# Redesigning a minibinder for a Xanthocytophaga SRPBCC protein

The target is an SRPBCC domain-containing protein from Xanthocytophaga.

Target sequence: MTQATTVQKSILINAPTAKVWHAITDPAMIKQLFFGTTVESEWKVGGPIVYHGEWEGNSYIDKGTILQLEPEKRFQHTYWSSVSGTTDAPENYATITYEITQEGNQSRLAITQDNVISEKTGDGWQQLLENMKKILETNS

Starting binder sequence: MAAPAPSPRRLTLRRIVAVLRRIFSDPEEFREILRELLRRNGGDGDYSDDNLDLEIDVDELVAVLASFGFPMPVIRLILHLIRQQ

A model of the two together, with the target as the first chain:
Amino acid sequence: MTQATTVQKSILINAPTAKVWHAITDPAMIKQLFFGTTVESEWKVGGPIVYHGEWEGNSYIDKGTILQLEPEKRFQHTYWSSVSGTTDAPENYATITYEITQEGNQSRLAITQDNVISEKTGDGWQQLLENMKKILETNS
Amino acid sequence: MAAPAPSPRRLTLRRIVAVLRRIFSDPEEFREILRELLRRNGGDGDYSDDNLDLEIDVDELVAVLASFGFPMPVIRLILHLIRQQ
Repeated sequence: MTQATTVQKSILINAPTAKVWHAITDPAMIKQLFFGTTVESEWKVGGPIVYHGEWEGNSYIDKGTILQLEPEKRFQHTYWSSVSGTTDAPENYATITYEITQEGNQSRLAITQDNVISEKTGDGWQQLLENMKKILETNS
Repeated sequence: MAAPAPSPRRLTLRRIVAVLRRIFSDPEEFREILRELLRRNGGDGDYSDDNLDLEIDVDELVAVLASFGFPMPVIRLILHLIRQQ
């Protein structure tokens, strides 16, 4: 078994922290930015969060527990996906952390994922951040 | 009877490779992903230009990416980019 690692990527977005916060917490924004993904949560620390999507007759479910929820600053949840090939057991969960900091007139959005098998996951996150930046800056 | 044509469900290796090259700066960074796709589809190992017309079911691509630890948001991005081609 290879040792798990942690990946962090960030991007500077020309948008207020409130807009970046909505991009990761508002259901309509999530559906737009995460390619049709719907979210189900009561948005409570310690409570569940479930992301659901369909792809041509198949459904994918990501789920976890909210660990931190600080408006416009930090959103952290555990993460397990139904397509992971692992059992739904605590040792197979990762932790995903979104952090927003104001840098002048812009906002920095950072994403951290632990329990990563391959560092190549970071390149995927970087591309997702670039896509989010493009959409958030175009819609302003 | 005409065969169904659910075009997003059948992806050529050519289209998959094109997207992976956009995301990863070095082909070695996704070599293992391609090797696993080939292995599951009867291939004998490393990616080559001779395999570019091989068709991969989208669910298999998702499963392979997930087995390498990619989270679903990243996997959905990859599928989105493939569809744009």

Every structure and binding outcome here is a prediction, with no experimental measurement behind it.

1. With binder Phe24 to Tyr and Glu29 to Ile, does the variant hold onto the target as well as the starting design, our first reference? No, it is predicted to hold on less well. In a loop, Tyr24 hydrogen-bonds to the target's Lys120 backbone, where phenylalanine packed against that lysine. On helix 2, Ile29 removes a negative charge near target Asp123. Both look reasonable, so the contacts leave the loss unexplained.

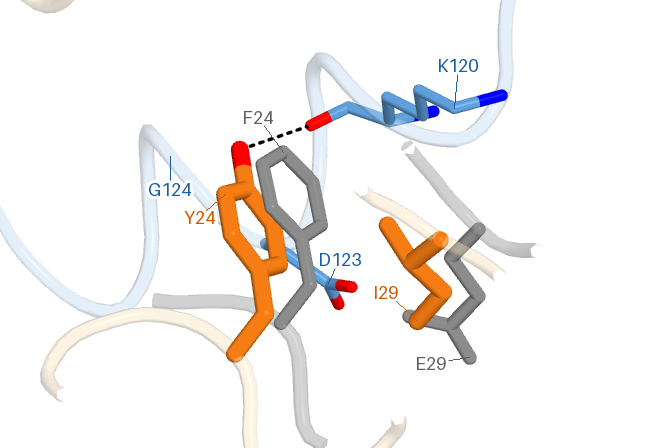
Phe24 to Tyr and Glu29 to Ile near target Lys120 and Asp123, with old side chains gray, new ones orange and target residues blue. These views use one predicted model apiece and draw its polar contacts as dashes; some don't hold up in repeat predictions, and the text doesn't count them.

2. Are Arg9 to Ile and Asp59 to Ser tolerated without loss of affinity? Yes, predicted affinity is about unchanged. Binder loop residue 9 trades a hydrogen bond to the target's Glu56 backbone for packing, while residue 59, on helix 3, loses its bond to target Asn58. Neither bond seems essential. The reference stays.

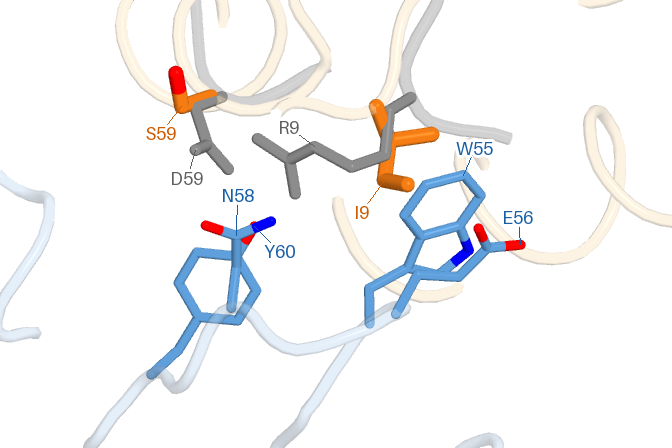
Arg9 to Ile and Asp59 to Ser, with target Glu56 and Asn58.

3. What happens to affinity when Arg9 to Lys is introduced into the binder? Computed affinity holds steady. Lysine keeps the positive charge but only grazes target Glu56, again suggesting that the hydrogen bond there is dispensable. The replacement is not kept.

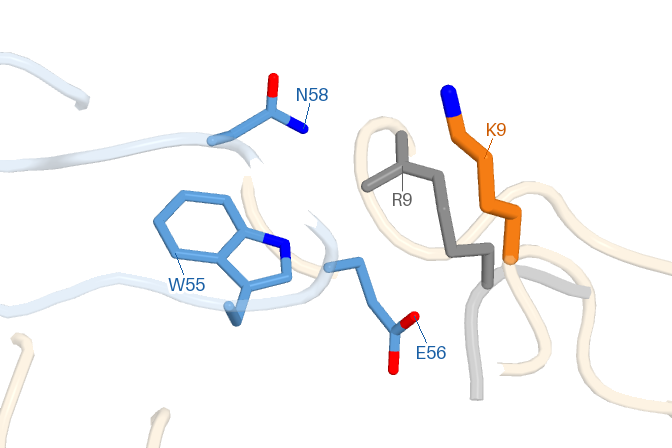
Arg9 to Lys, with target Trp55, Glu56 and Asn58.

4. What's the likely effect of Val74 to Asn, on binder helix 4? A large loss in predicted binding. Valine rests against target Gly124 and Trp125; asparagine hydrogen-bonds to the glycine's backbone but loses the tryptophan. That bond probably cannot repay the cost of taking a polar amide out of water. Valine stays.

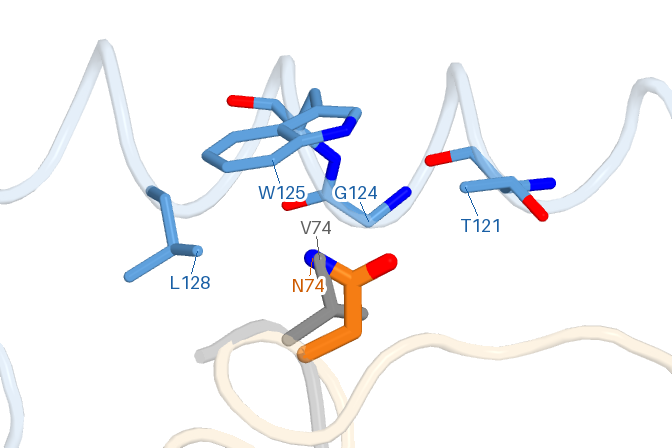
Val74 to Asn, with target Gly124 and Trp125.

5. With Val74 to Leu, does the binder become less sticky toward the target? Yes, it is predicted to be far less sticky. Leucine keeps target Gly124 and Trp125 and reaches Leu128, but binder Phe70 loses its packing against target Lys120 and Thr121. The extra bulk may push the neighboring loop away, and the reference stands.

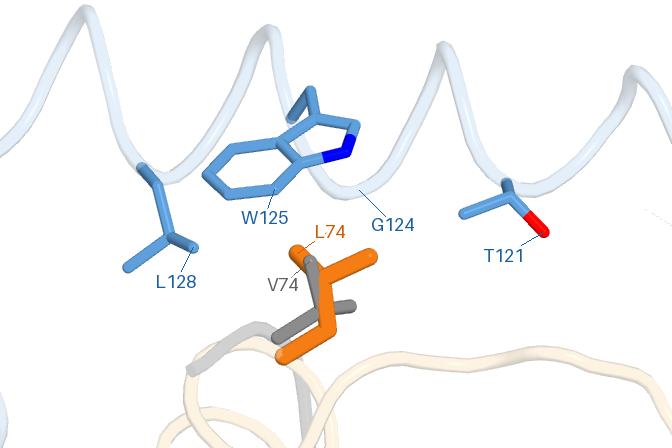
Val74 to Leu, with target Gly124, Trp125 and Leu128.

6. Does Phe68 to Leu help or harm binding? Neither, really, according to the prediction. Both side chains, at the end of binder helix 3, only skim target Ile117, Ser118 and Thr121, so little seems to be at stake. Phenylalanine remains.

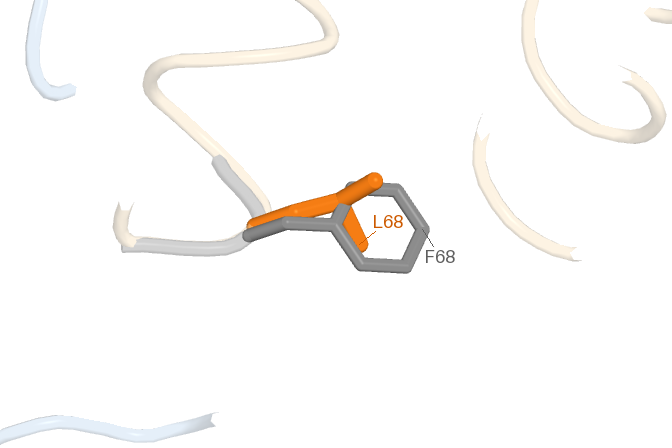
Phe68 to Leu, with no target residue near enough to draw.

7. Does the Val58 to Thr variant still hold onto the target as well as before? Yes, about as well in the model. On binder helix 3, the similarly shaped threonine keeps target Trp55 and adds Glu56, while binder Asp59 gains a hydrogen bond to that tryptophan. The added contacts bring no clear benefit, and the reference is unchanged.

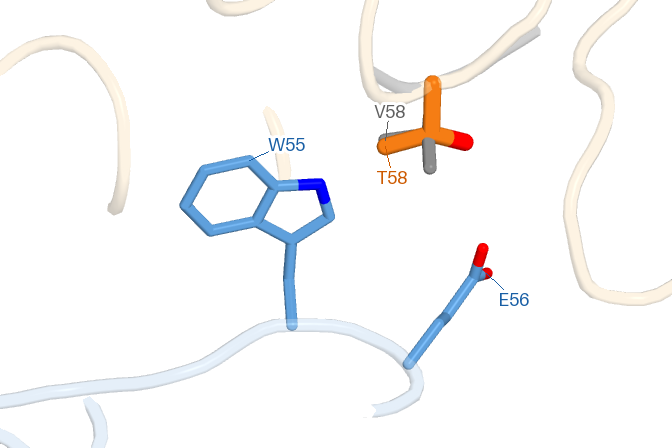
Val58 to Thr, with target Trp55 and Glu56.

8. Is Gly69 to Ser tolerated without loss of affinity? Yes, and predicted affinity even improves. In the binder loop between helices 3 and 4, glycine hardly reached the target. Serine sits against target Val116 and Ile117, hydrogen-bonds to the latter's backbone, and bonds through its own backbone to target Gln113. A small polar side chain probably anchors this loop. This variant becomes the reference.

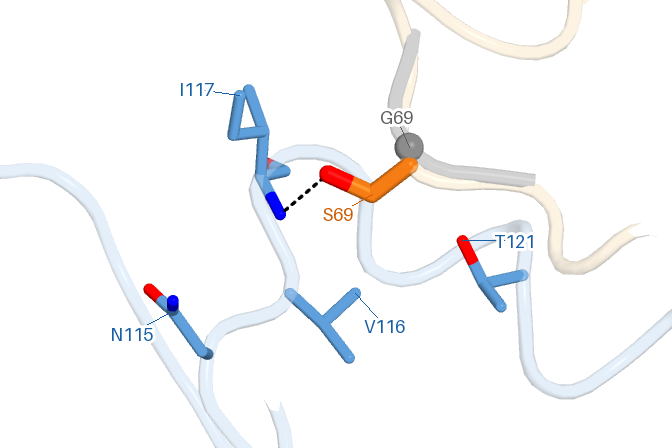
Gly69 to Ser, with target Val116 and Ile117.

9. What happens to affinity when Val62 to Leu is introduced on binder helix 3? Predicted affinity holds steady. The longer side chain keeps target Val83 and also reaches Tyr60, but the extra hydrophobic contact apparently adds little. It is not carried forward.

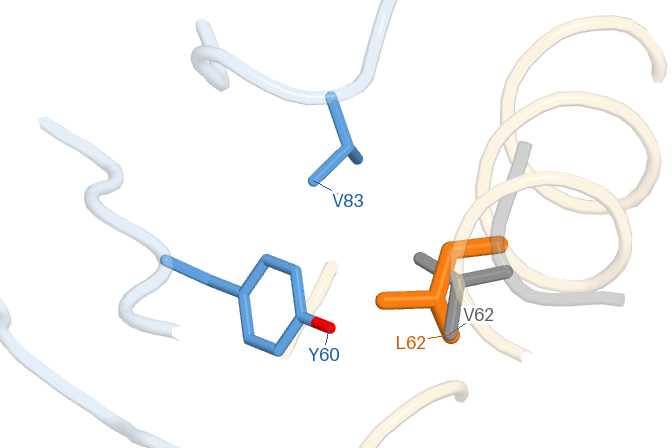
Val62 to Leu, with target Tyr60 and Val83.

10. What's the likely effect of Phe68 to Asn together with Arg76 to Lys? A predicted gain in binding. Binder residue 68 exchanges packing against target Ser118 for a backbone hydrogen bond to Thr121. On helix 4, Lys76 keeps arginine's packing and hydrogen bonds with target Phe35 and Tyr60, loses the bond to Glu54's backbone and gains one to Thr37. Either replacement could be responsible, and both enter the reference.

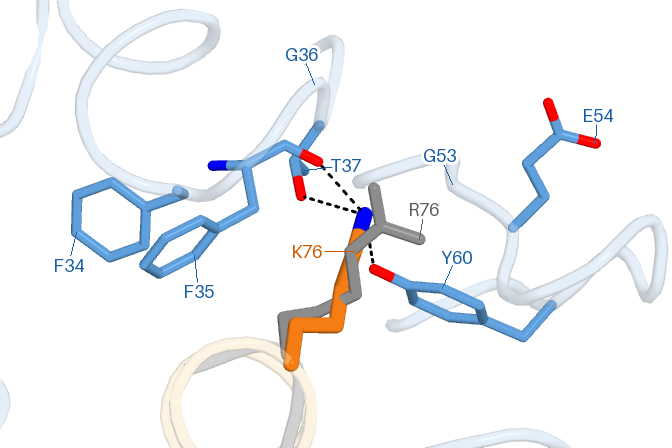
Arg76 to Lys, with target Phe35, Thr37, Glu54 and Tyr60.

11. With Asp59 to Phe and Leu79 to Tyr, does the binder become less sticky? No, it is modelled as about equally sticky. Phe59 replaces hydrogen bonds to target Trp55 and Asn58 with packing. Tyr79, on helix 4, bonds to target Glu56, which loses its contacts with binder Arg9 and Val58. Gains and losses may cancel; neither replacement is kept.

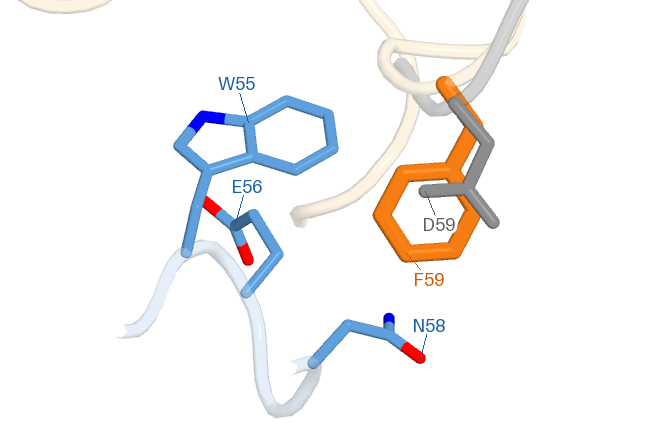
Asp59 to Phe, with target Trp55, Glu56 and Asn58.

12. Do Ile23 to Gln and Phe24 to His help or harm binding? Together they harm predicted binding. Gln23, on binder helix 1, still lies against target Asp123 and Gln127. His24, however, scarcely reaches Asp123, and both it and binder Glu29 lose target Lys120. Poorer packing around that lysine is a plausible cause, though the replacements are not tested separately. The reference stands.

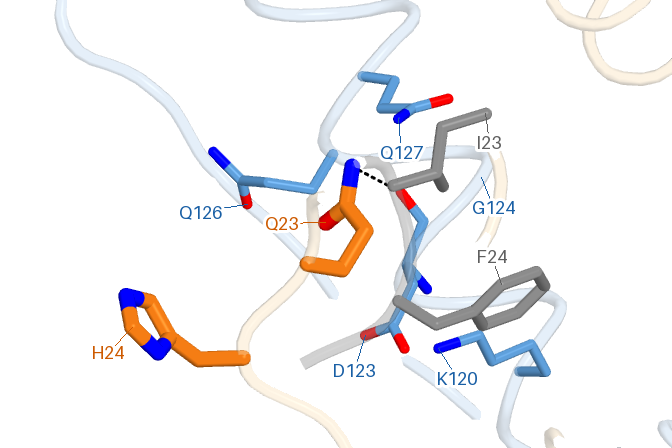
Ile23 to Gln and Phe24 to His, with target Lys120, Asp123 and Gln127.

13. Does the variant with Phe24 to Asn and Ala66 to Leu hold on as well as the reference? No, it is expected to hold on less well. Asn24 hydrogen-bonds to target Asp123 but gives up Lys120, while Leu66, on helix 3, meets target Val83 as alanine did. Either the missing ring or the added bulk could be costly, and both replacements are dropped.

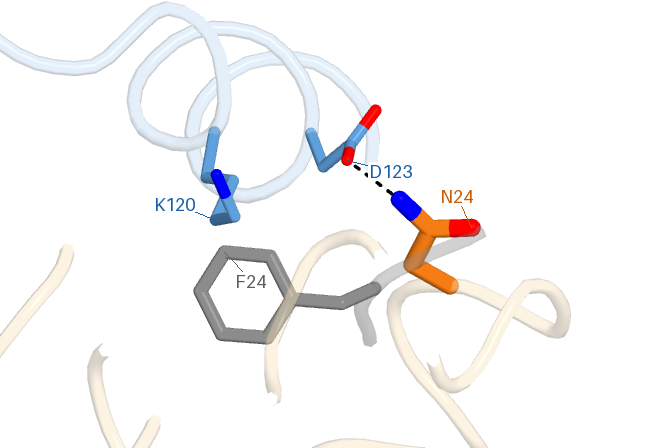
Phe24 to Asn, with target Lys120 and Asp123.

14. Are Val62 to Ile and Phe70 to Tyr tolerated without loss of affinity? Yes, with computed affinity essentially unchanged. Binder residue 62 moves from target Trp55, its partner in the current reference, to Val83. In the loop, Tyr70 keeps target Thr121 but loses Lys120. These conservative replacements seem only to reshuffle contacts, and neither is adopted.

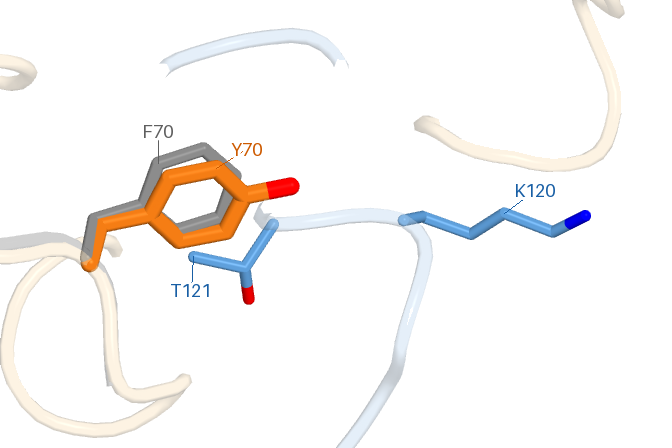
Phe70 to Tyr, with target Lys120 and Thr121.

15. What happens to affinity when Phe70 to Ser and Met72 to Pro are introduced? Predicted affinity falls sharply, and the binder can no longer be placed reliably on the target. In the reference, which stays, Phe70 covers target Lys120 and Thr121. Met72, at the start of binder helix 4, nestles among target Trp55, Tyr60, Asp62 and Val83, with a backbone hydrogen bond to Tyr79. Serine lacks the ring, and proline has neither methionine's reach nor a backbone NH, so either could be to blame.

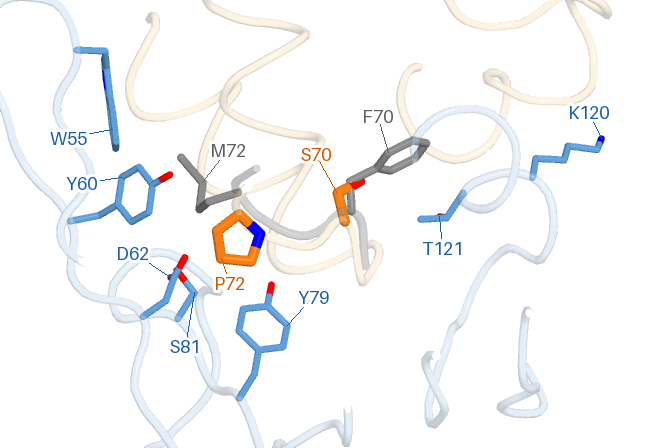
Met72 to Pro and Phe70 to Ser, with target Tyr60, Tyr79, Lys120 and Thr121.

16. What's the likely effect of Glu29 to Asp with Leu81 to Met? A gain in binding is predicted. Asp29 still lies against target Lys120 and near the like-charged Asp123. On helix 4, Met81 settles against target Gln127, which leucine only brushed, and binder Val74 picks up target Leu128. Closer packing along this helix may help, but neither replacement can be credited alone. Both join the reference.

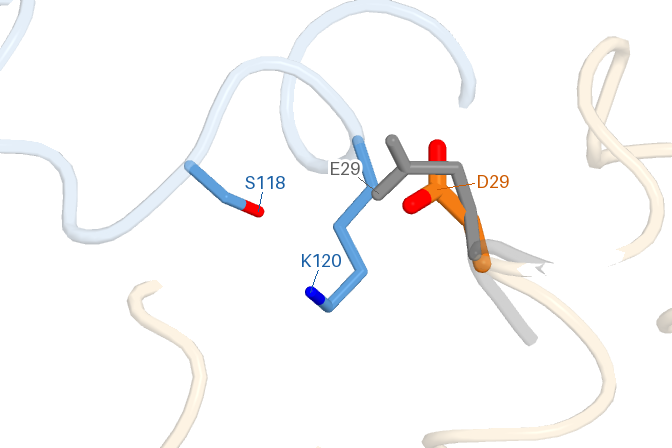
Glu29 to Asp, with target Ser118 and Lys120.

17. With Ser69 to Phe and Lys76 to Val, does the binder become less sticky? Yes, less sticky in the prediction. Both positions still pack against the target, but residue 69 loses its hydrogen bonds to target Gln113 and Ile117, and residue 76 those to target Phe35, Thr37, Glu54 and Tyr60. Hydrophobic contact seems a poor substitute at one or both sites, and the variant is set aside.

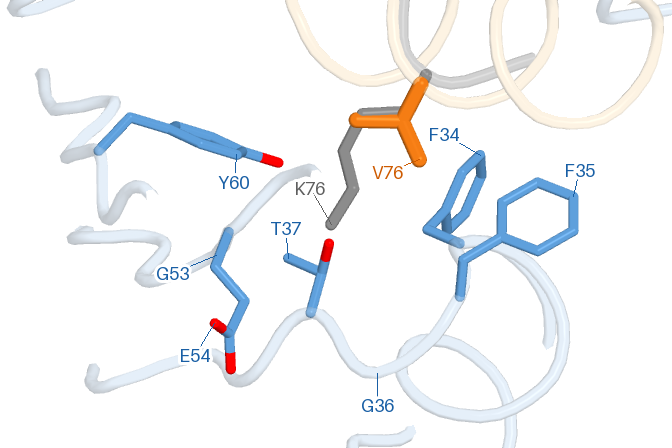
Lys76 to Val, with target Phe35, Thr37, Glu54 and Tyr60.

The best design overall is variant 16, predicted to bind far better than the start. It carries Glu29 to Asp, Phe68 to Asn, Gly69 to Ser, Arg76 to Lys and Leu81 to Met.

Final sequence: MAAPAPSPRRLTLRRIVAVLRRIFSDPEDFREILRELLRRNGGDGDYSDDNLDLEIDVDELVAVLASNSFPMPVIKLILHMIRQQ

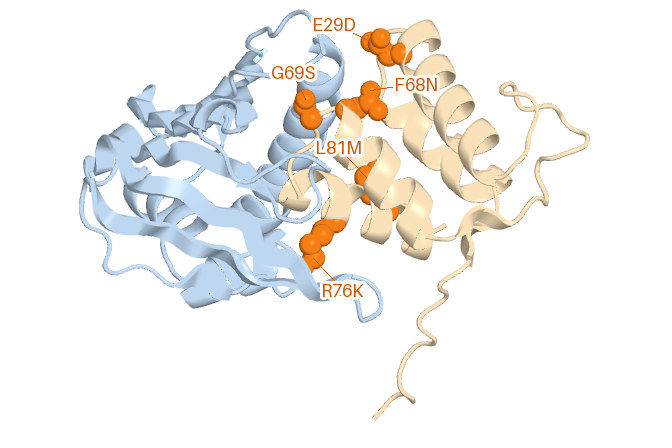
The final complex, with the target pale blue, the binder pale orange and side chains that differ from the start as orange spheres.

For this target, the predictions favor an interface carried by binder helix 4 and the loop before it. Its core is hydrophobic: an aromatic ring at 70 against target Thr121, Pro71 against target Tyr79 and Trp125, Met72 reaching target Trp55 and Tyr60, and Leu77 against target Phe35 and Leu128. Binder position 74 appears to need a side chain both small and nonpolar, like valine.

Around that core, the predictions favor well-placed hydrogen bonds, most clearly from binder Ser69. Asn68 with Lys76, and Asp29 with Met81, are supported only as pairs. Phenylalanine is the safest choice at 24, since every variant replacing it fares worse, though always alongside another replacement. Binder positions 9, 58, 59 and 62 look tolerant, and extra contacts there bring no clear predicted gain.

The predictions argue against added bulk or polarity at 74, serine at 70 combined with proline at 72, and trading the hydrogen bonds at both 69 and 76 for hydrophobic packing.